Student: The target is an FHA domain-containing protein from bacteria.

Target sequence: MMDEGPLNEAQSVNAAKSSSRRIGRFVIEIMNGPEDGRIIECREFPITIGRASDNIVHLPYDHLISRHHATIEREGDSLTLTDLKSTNGTFFREHKVQGQVAIDLNKLLRVGATLLTVRLRSVKG

Starting minibinder: MNKFSKLLFGGGEKDAEKFLQEKLAEIVKSGKASDEIVKAVFKKIGLDPSFLDQFSKYIRDRFEDVSDEELPVLIFNFLYTFYNLYKQLQ

Predicted starting complex, target first:
């Protein structure tokens, strides 16, 4: 049984490449589950999250996550978490995201059963 | 083997394990839990309700600024992920 309707192909992923920022290095840290402690370097926005292999944050072991579940975009100094009409919802600090919400670094996000944080890693200089 | 691993893997009947999986998945999907729900789940799987304090301390020590509203859902999310990890090792 399909649990999600995919967005029309990968257009949302491709559109986000034009807005990339490279001032610092953003990373996603996985905070629980079999990949607890894994760091994913994110070089461009949007950061795509889902069970399908074309996501930047690829979570194939989470059976509660949609193939294309959520994205994180950067707009100026803000980060915005968008739920892509996922089957089980996207949560920020355990509040369900209605469409999209502004988020903070180092706070818990949840997609399916997977907990994540967005961190800004120091770069030399 | 720590207390949590023993209670999740070694202390349950097969019916308790199924109940835990279903209830935890339900709570993870809804993003809602209350102290009453937490205590009922702990009782069903044979976990002493005093472990609620121990789970709470573990989560607050690991993560900064966990609100009281977040905490019950995070407890269940960790129990759910521990249970699924245990099943993968079977």
């Amino acid at each position: 049984m399909m649990d999600e309707g995919p967005l029309n192909e990968a257009q949302s992923v491709n559109a986000a490449k034009s807005s990339s920022r490279r001032i610092g290095r953003f990373v996603i840290e996985i905070m629980n589950g079999p990949e607890d402690g894994r760091i994913i370097e994110c070089r461009e926005f949007p950061i795509t999250i889902g069970r399908a292999s074309d996501n930047i944050v690829h979570l194939p072991y989470d059976h509660l996550i949609s193939r294309h579940h959520a994205t994180i975009e950067r707009e100026g100094d803000s980060l915005t978490l968008t739920d892509l009409k996922s089957t089980n919802g996207t949560f920020f600090r355990e509040h369900k995201v209605q469409g999209q919400v502004a988020i903070d670094l180092n706070k818990l996000l949840r997609v399916g059963a997977t907990l994540l944080t967005v961190r800004l890693r120091s770069v030399k200089g | 083997m720590n207390k949590f691993s023993k209670l999740l893997f070694g202390g349950g009947e097969k019916d308790a394990e199924k109940f835990l999986q279903e209830k935890l998945a339900e709570i993870v999907k809804s993003g809602k839990a209350s102290d009453e729900i937490v205590k009922a789940v702990f009782k069903k799987i044979g976990l002493d309700p005093s472990f609620l304090d121990q789970f709470s301390k573990y989560i607050r020590d690991r993560f900064e600024d966990v609100s009281d509203e977040e905490l019950p859902v995070l407890i269940f999310n960790f129990l759910y992920t521990f249970y699924n990890l245990y099943k993968q090792l079977q």

Tutor: All structures and changes in binding here are predictions, not measurements.

Student: The first mutant changes the binder's Asn77 to Ala. In helix 5, the asparagine rests on target Ala113 and hydrogen-bonds to its backbone. What happens?

Tutor: The substitution is predicted to improve binding, so this becomes the running best. Ala77 gives up the hydrogen bond but touches target Ala113 and Leu115, while binder Val28 gains contact with target Gly112, and binder Thr81 with target Ala113. A small nonpolar side chain may let the surfaces fit more closely.

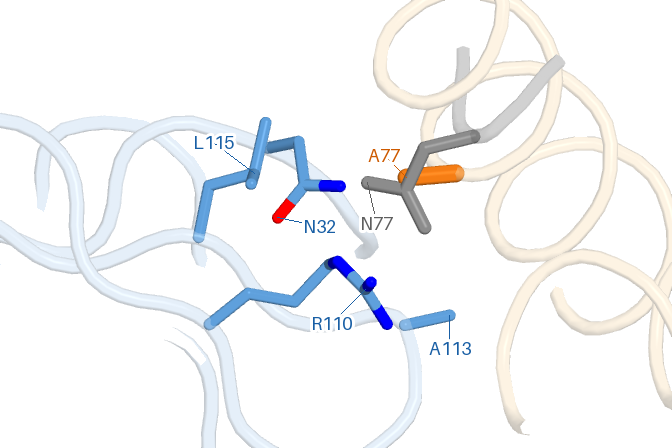
Asn77 to Ala near target Ala113 and Leu115, with the old side chain gray, the new one orange and target residues blue. These views use one predicted model apiece and draw its polar contacts as dashes; the discussion ignores those that don't recur across predictions.

Student: What about Val28 to Gln with Phe63 to Trp? Val28, in helix 2, touches target Leu64, Gly112 and Ala113 and makes a backbone hydrogen bond to Arg110. Phe63, in a loop, lies against target Met31 and Leu108.

Tutor: This mutant ranks far lower and is dropped. No reliable bound arrangement emerges, so there are no new contacts to interpret, and either substitution could be responsible.

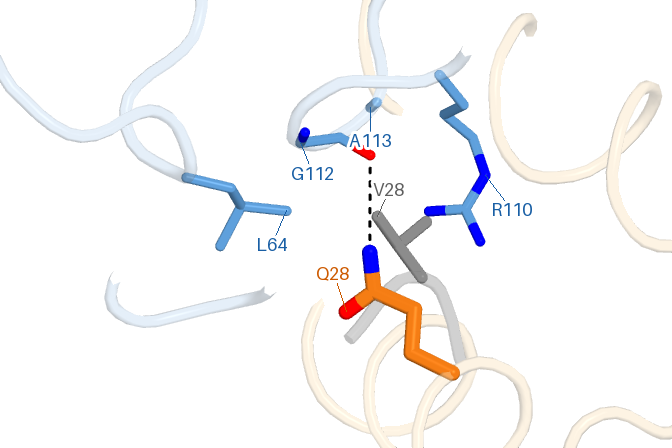
Val28 to Gln, with target Leu64, Arg110, Gly112 and Ala113.

Student: And changing only Phe63 to Ile, against that same Met31 and Leu108?

Tutor: It ranks lower, so Phe63 stays. Isoleucine reaches target Leu108 but not Met31, suggesting that the phenyl ring has the span to cover both hydrophobic residues.

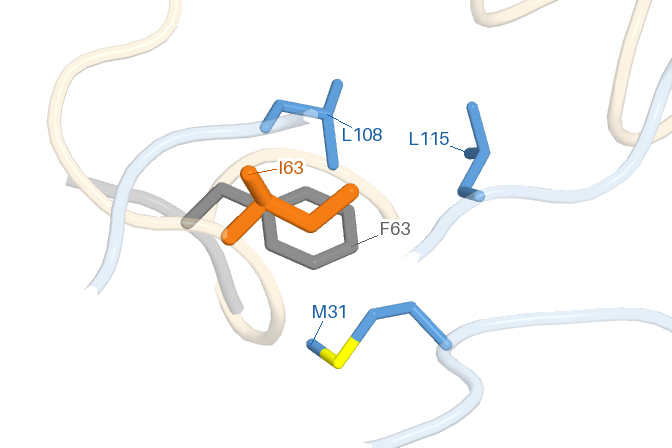
Phe63 to Ile, with target Met31, Leu108 and Leu115.

Student: How does Val28 to Thr fare, where valine meets target Leu64, Gly112 and Ala113?

Tutor: Predicted binding is about the same, and the running best keeps valine. Threonine retains target Leu64, Gly112 and the backbone bond to Arg110, though not Ala113, and binder Ala77 loses target Leu115. Its valine-like shape probably preserves enough of the fit.

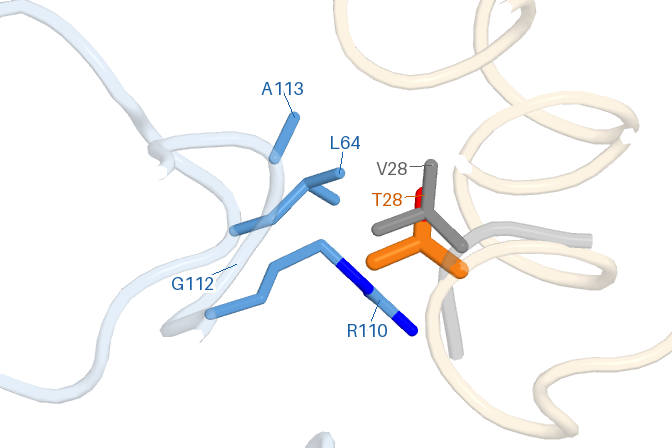
Val28 to Thr beside target Leu64, Arg110, Gly112 and Ala113.

Student: Thr81, in helix 5, sits against target Gly33 and Ala113. What does Thr81 to Gln do?

Tutor: The mutant ranks higher, and Gln81 is carried forward. It keeps those contacts and adds hydrogen bonds to the target's Ala113 backbone and Thr114. The longer amide seems to reach partners that threonine cannot, outweighing the lost contact between binder Ala77 and target Leu115.

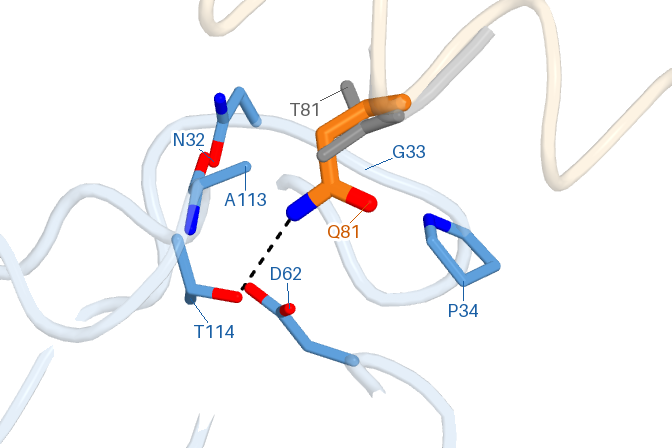
Thr81 to Gln among target Gly33, Ala113 and Thr114.

Student: Suppose that glutamine, bonded to target Ala113 and Thr114, changes again: Gln81 to Lys?

Tutor: That is predicted to impair binding, so glutamine remains. Lysine still bonds to target Thr114 and gains a salt bridge with Asp62, but loses the Ala113 backbone bond. Binder Asp65 and Glu70 also lose their polar links to target Arg93. The new charge pair apparently cannot repay those losses.

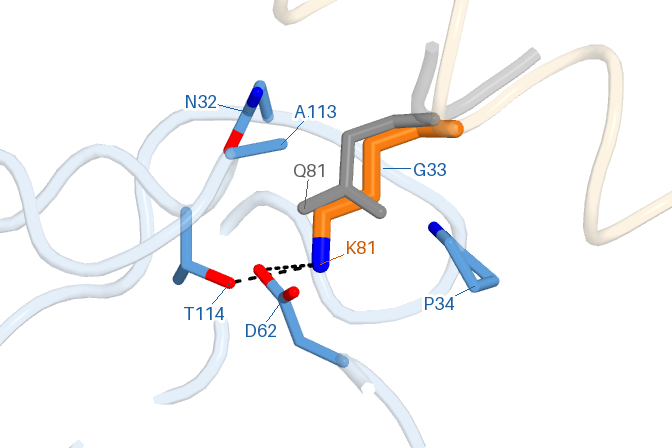
Gln81 to Lys, with target Asp62, Ala113 and Thr114.

Student: Val73, also in helix 5, leans on target Glu94. What about Val73 to Glu?

Tutor: It ranks far below the running best and is discarded. Glu73 forms a salt bridge with target Arg110 but no longer rests on Glu94. Placing a carboxylate near that acidic residue, and partly shielding it from water, may cost much more than the bridge returns.

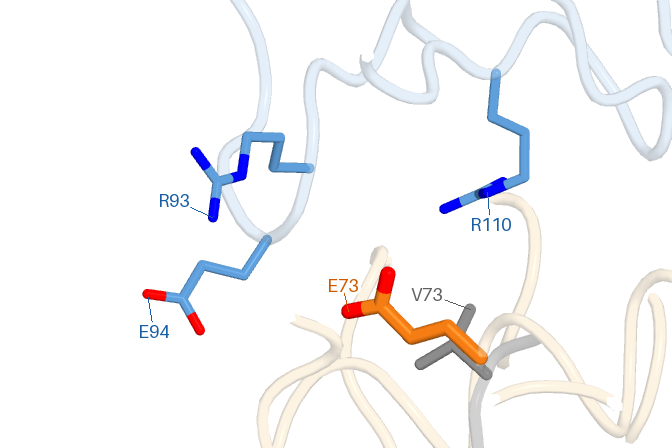
Val73 to Glu near target Arg93, Glu94 and Arg110.

Student: The loop residue Asp65 has a backbone hydrogen bond to target Arg93 and a salt bridge with Lys107. How does Asp65 to Thr compare?

Tutor: Predicted binding is impaired, and Asp65 stays. Threonine loses both interactions and only grazes target Arg93. The negative charge likely helps hold this loop against a basic part of the target.

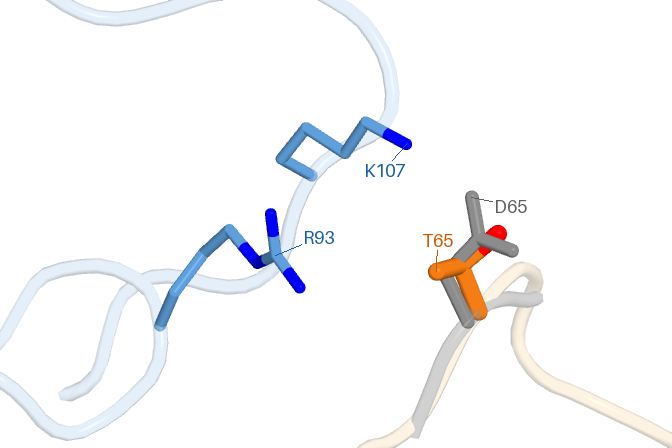
Asp65 to Thr, with target Arg93 and Lys107.

Student: Next come Tyr58 to Asp and Asn84 to Gly together. Tyr58, in helix 4, just brushes target Asp36, and Asn84, in helix 5, is similarly marginal against target Tyr61.

Tutor: The pair ranks lower and is not kept. Neither new residue holds a steady contact with the target, so the contacts explain little. Aspartate might repel target Asp36, or glycine might loosen the helix, but their effects cannot be separated.

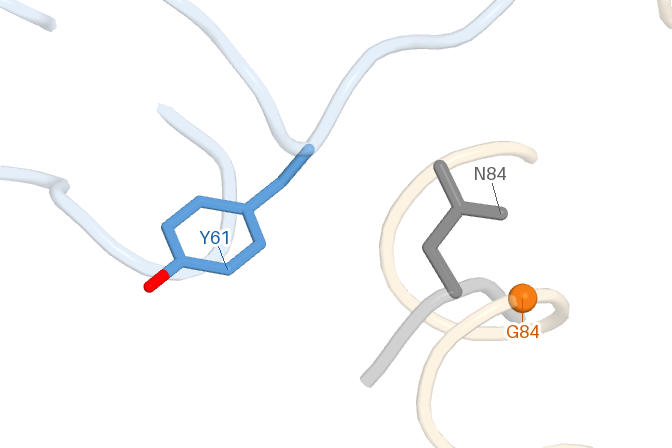
Asn84 to Gly, with target Tyr61.

Student: What of Tyr80 to Ser with Gln81 to Thr? In helix 5, Tyr80 covers target Leu64 and Ala113, next to the glutamine's bonds to Ala113 and Thr114.

Tutor: Together they are predicted to impair binding, so neither is adopted. Ser80 hardly reaches target Ala113, and Thr81 touches target Asn32 and Gly33 without those bonds, although binder Ala77 regains target Leu115. Threonine already ranks below glutamine here; losing the aromatic ring may add to the cost.

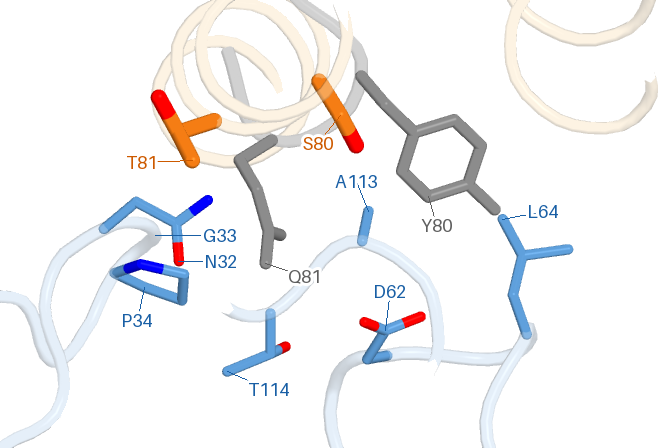
Tyr80 to Ser and Gln81 to Thr, with target Asn32, Gly33, Leu64, Ala113 and Thr114.

Student: Arg62, in helix 4, hydrogen-bonds to the target's Met31 backbone and pairs with Asp36. Does Arg62 to Lys matter?

Tutor: The ranking is essentially unchanged, and arginine stays. Lysine keeps the salt bridge and rests against Met31 without the hydrogen bond, while binder Phe63 gains target Leu115. The positive charge may matter more than the group carrying it.

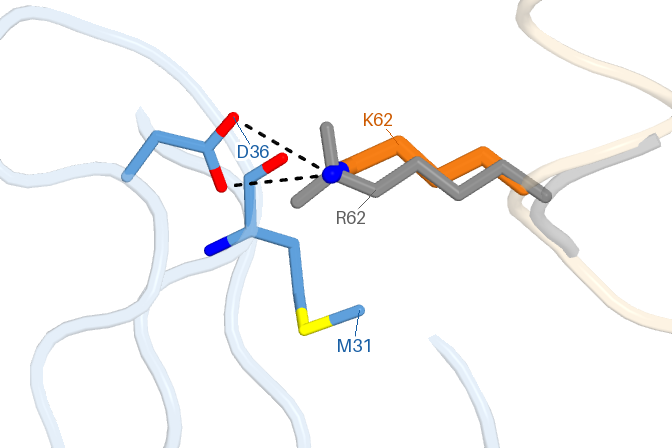
Arg62 to Lys beside target Met31 and Asp36.

Student: Then how about Arg62 to Phe at that site, plus Phe78 to Trp? Phe78, in helix 5, contacts target Asn32 and Leu115.

Tutor: This mutant is predicted to impair binding severely and is set aside. Phe62 touches target Met31 but has neither the hydrogen bond nor the Asp36 salt bridge, while Trp78 keeps the same partners as phenylalanine. The lost charge is a plausible cause, though tryptophan's bulk could contribute.

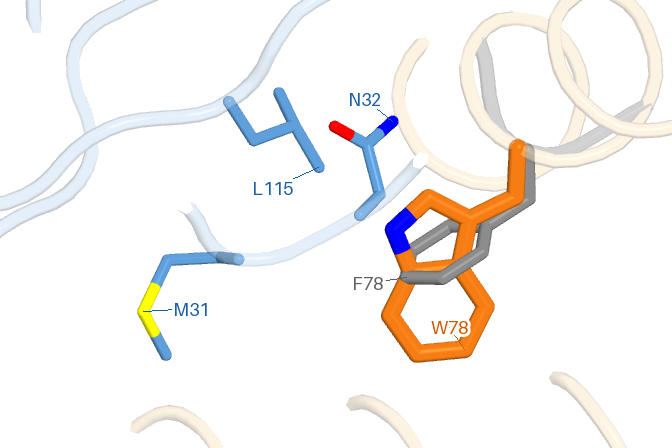
Phe78 to Trp, with target Met31, Asn32 and Leu115.

Student: Glu70, in helix 5, lies along target Arg93 and Glu94 and forms a salt bridge with the arginine. What follows from Glu70 to Tyr?

Tutor: It ranks about level with the running best, which keeps Glu70. Tyrosine still lies along both residues and hydrogen-bonds to the target's Arg93 backbone and Arg110. Binder Arg62, Phe63 and Ser67 gain interactions with target Met31, Leu115 and Glu94, respectively, but binder Asp65 loses its polar links and Val73 leaves target Glu94. Gains and losses appear to cancel.

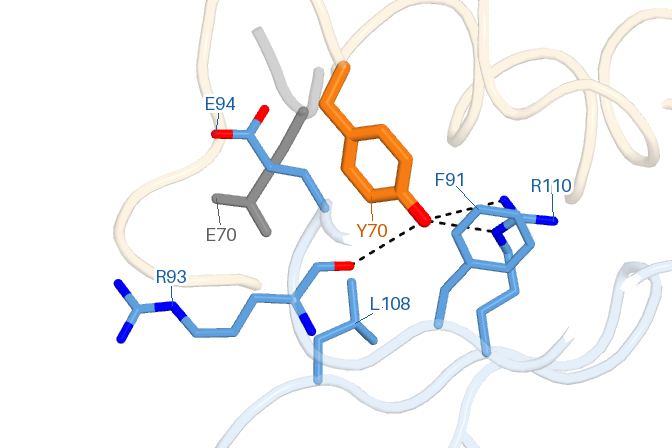
Glu70 to Tyr among target Arg93, Glu94 and Arg110.

Student: And Glu70 to Gln, replacing the same partner of target Arg93 with an amide?

Tutor: This one ranks lower and is dropped. Glutamine touches target Glu94 and bonds to the Arg93 backbone, but loses both the salt bridge and the close fit against Arg93. Binder Arg62 and Phe63 gain contacts, while Asp65 loses its backbone bond and Val73 its contact. Since uncharged tyrosine is tolerated, lying against Arg93 may matter more than charge alone.

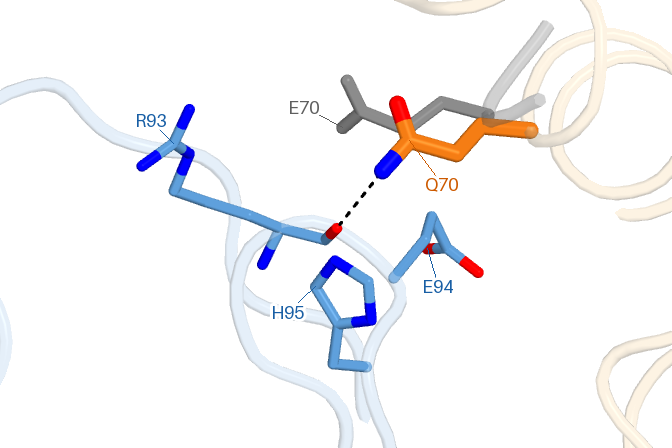
Glu70 to Gln, with target Arg93, Glu94 and His95.

Student: What happens with Val28 to Leu and Asn84 to Gln? Val28 now touches target Leu64 and Gly112, with its backbone bond to Arg110, and Asn84 skims target Tyr61.

Tutor: The pair is predicted to improve binding, and both join the running best. Leu28 keeps the backbone bond and nestles against target Leu64, Arg110 and Ala113. Binder Ala25 gains target Leu64, binder Ala77 loses target Ala113, and Gln84 has no lasting contact. Leucine may fill the patch better, though its contribution is not isolated.

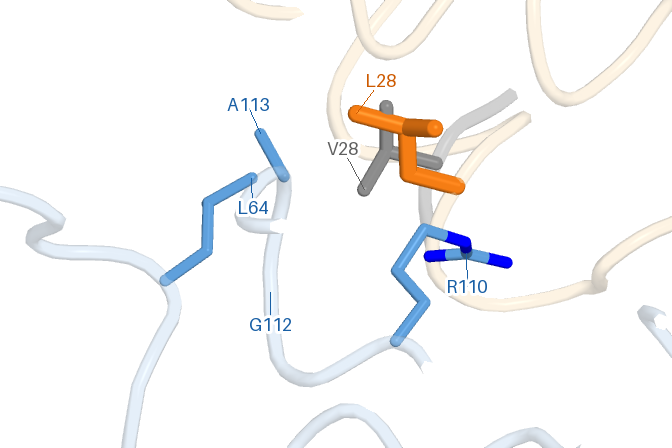
Val28 to Leu near target Leu64, Arg110, Gly112 and Ala113.

Student: Consider Lys29 to Asn with Gly31 to Met. Lys29, in helix 2, rests on target Asn88, and the loop residue Gly31 lightly touches target Phe91, Glu94 and Arg110.

Tutor: The mutant ranks far lower, so both are left behind. Asn29 keeps the contact with target Asn88 and adds a hydrogen bond to it, and the new methionine lies against target Phe91 and Glu94. These contacts do not explain the drop. Perhaps the loop needs a backbone shape that glycine adopts more easily.

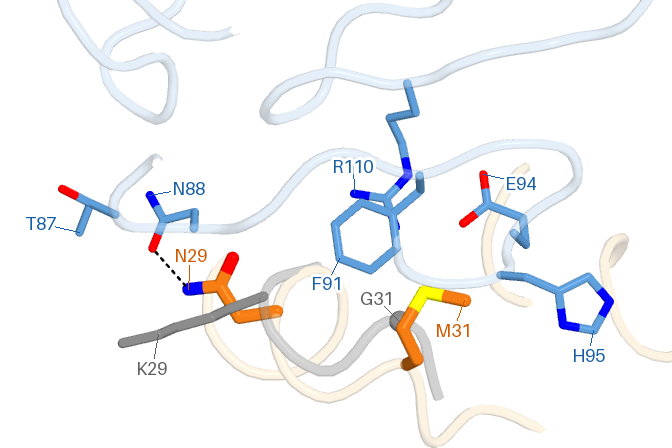
Lys29 to Asn and Gly31 to Met, with target Asn88, Phe91, Glu94 and Arg110.

Student: Phe4, in helix 1, makes no consistent contact with the target. What about Phe4 to Glu?

Tutor: Predicted binding hardly changes, and Phe4 stays. Glutamate finds no partner either, probably because the position lies away from the interface.

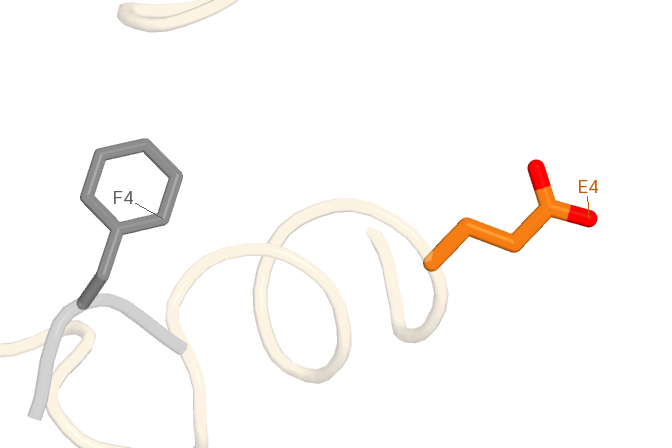
Phe4 to Glu, with the old binder laid onto the new pose and no target residue close enough to draw.

Student: How do Glu70 to Ile and Gln81 to Ser fare together? The glutamate pairs with target Arg93, and the glutamine bonds to target Ala113 and Thr114.

Tutor: They are predicted to impair binding and are not retained. Ile70 touches only target Glu94, and Ser81 bonds to target Asn32 instead of glutamine's partners. Binder Glu64 gains a salt bridge with target Lys107, and binder Arg62 and Phe63 add contacts, but Asp65 loses its backbone bond and Val73 its contact. Either substitution could be costly, since each gives up interactions that seem useful in other mutants.

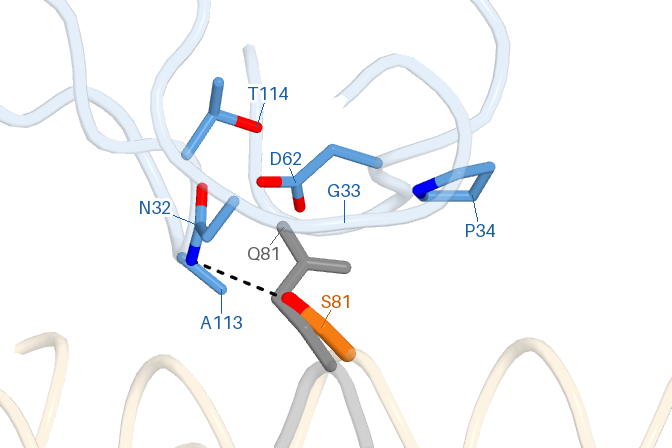
Gln81 to Ser, with target Asn32, Gly33, Ala113 and Thr114.

Student: Leu74, in helix 5, sits against target Glu94, Leu108 and Leu115. What does Leu74 to Lys do?

Tutor: It ranks lower, so leucine stays. Lysine still touches both target leucines and forms a salt bridge with Glu94, and binder Ala77 regains target Ala113. Holding a charge beside this hydrophobic patch probably costs more than the pairing provides.

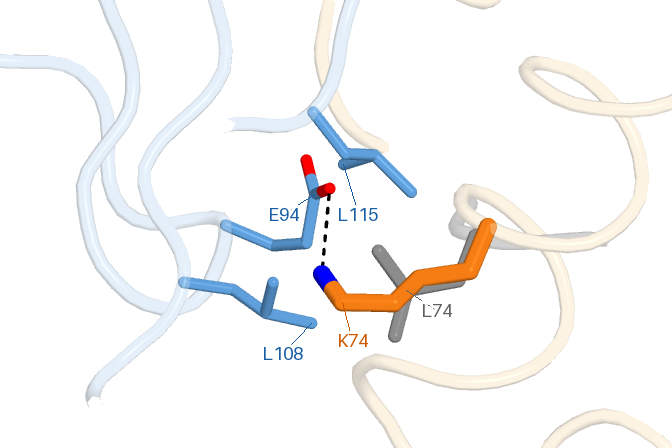
Leu74 to Lys among target Glu94, Leu108 and Leu115.

Student: Which design is best overall?

Tutor: The one carrying Val28 to Leu, Asn77 to Ala, Thr81 to Gln and Asn84 to Gln. It ranks far higher than the start, and its interface is predicted with confidence.

Final sequence: MNKFSKLLFGGGEKDAEKFLQEKLAEILKSGKASDEIVKAVFKKIGLDPSFLDQFSKYIRDRFEDVSDEELPVLIFAFLYQFYQLYKQLQ

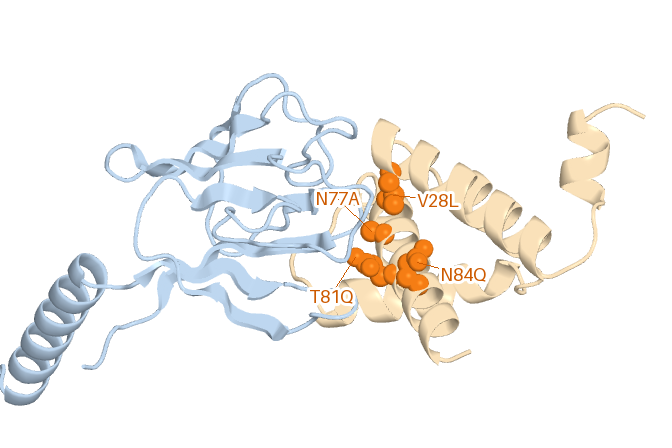
The whole final complex, with the target pale blue, the binder pale orange and side chains that differ from the start as orange spheres.

Student: So what does this target want from a binder?

Tutor: The predictions favor well-fitted nonpolar contacts. Binder Phe63, Leu74 and Phe78 cover the target's Met31, Leu108 and Leu115, while binder Leu28 and Tyr80 cover its Leu64 and Ala113. A small alanine is preferred to asparagine at binder position 77, and valine to glutamate at 73.

Around these, they favor polar groups with the right reach: Gln81 for the target's Ala113 backbone and Thr114, a positive residue at 62 for target Asp36, and Asp65 for target Lys107 and Arg93. Position 70 suits a side chain that lies against target Arg93, whether glutamate or tyrosine.

They disfavor glutamate at 73 and lysine at 74 or 81, even though each makes a new salt bridge, as well as isoleucine at 63, threonine at 65 and glutamine at 70. They also argue strongly against Gln28 with Trp63, Phe62 with Trp78, and Asn29 with Met31 in the binder, although those warnings apply only to the pairs.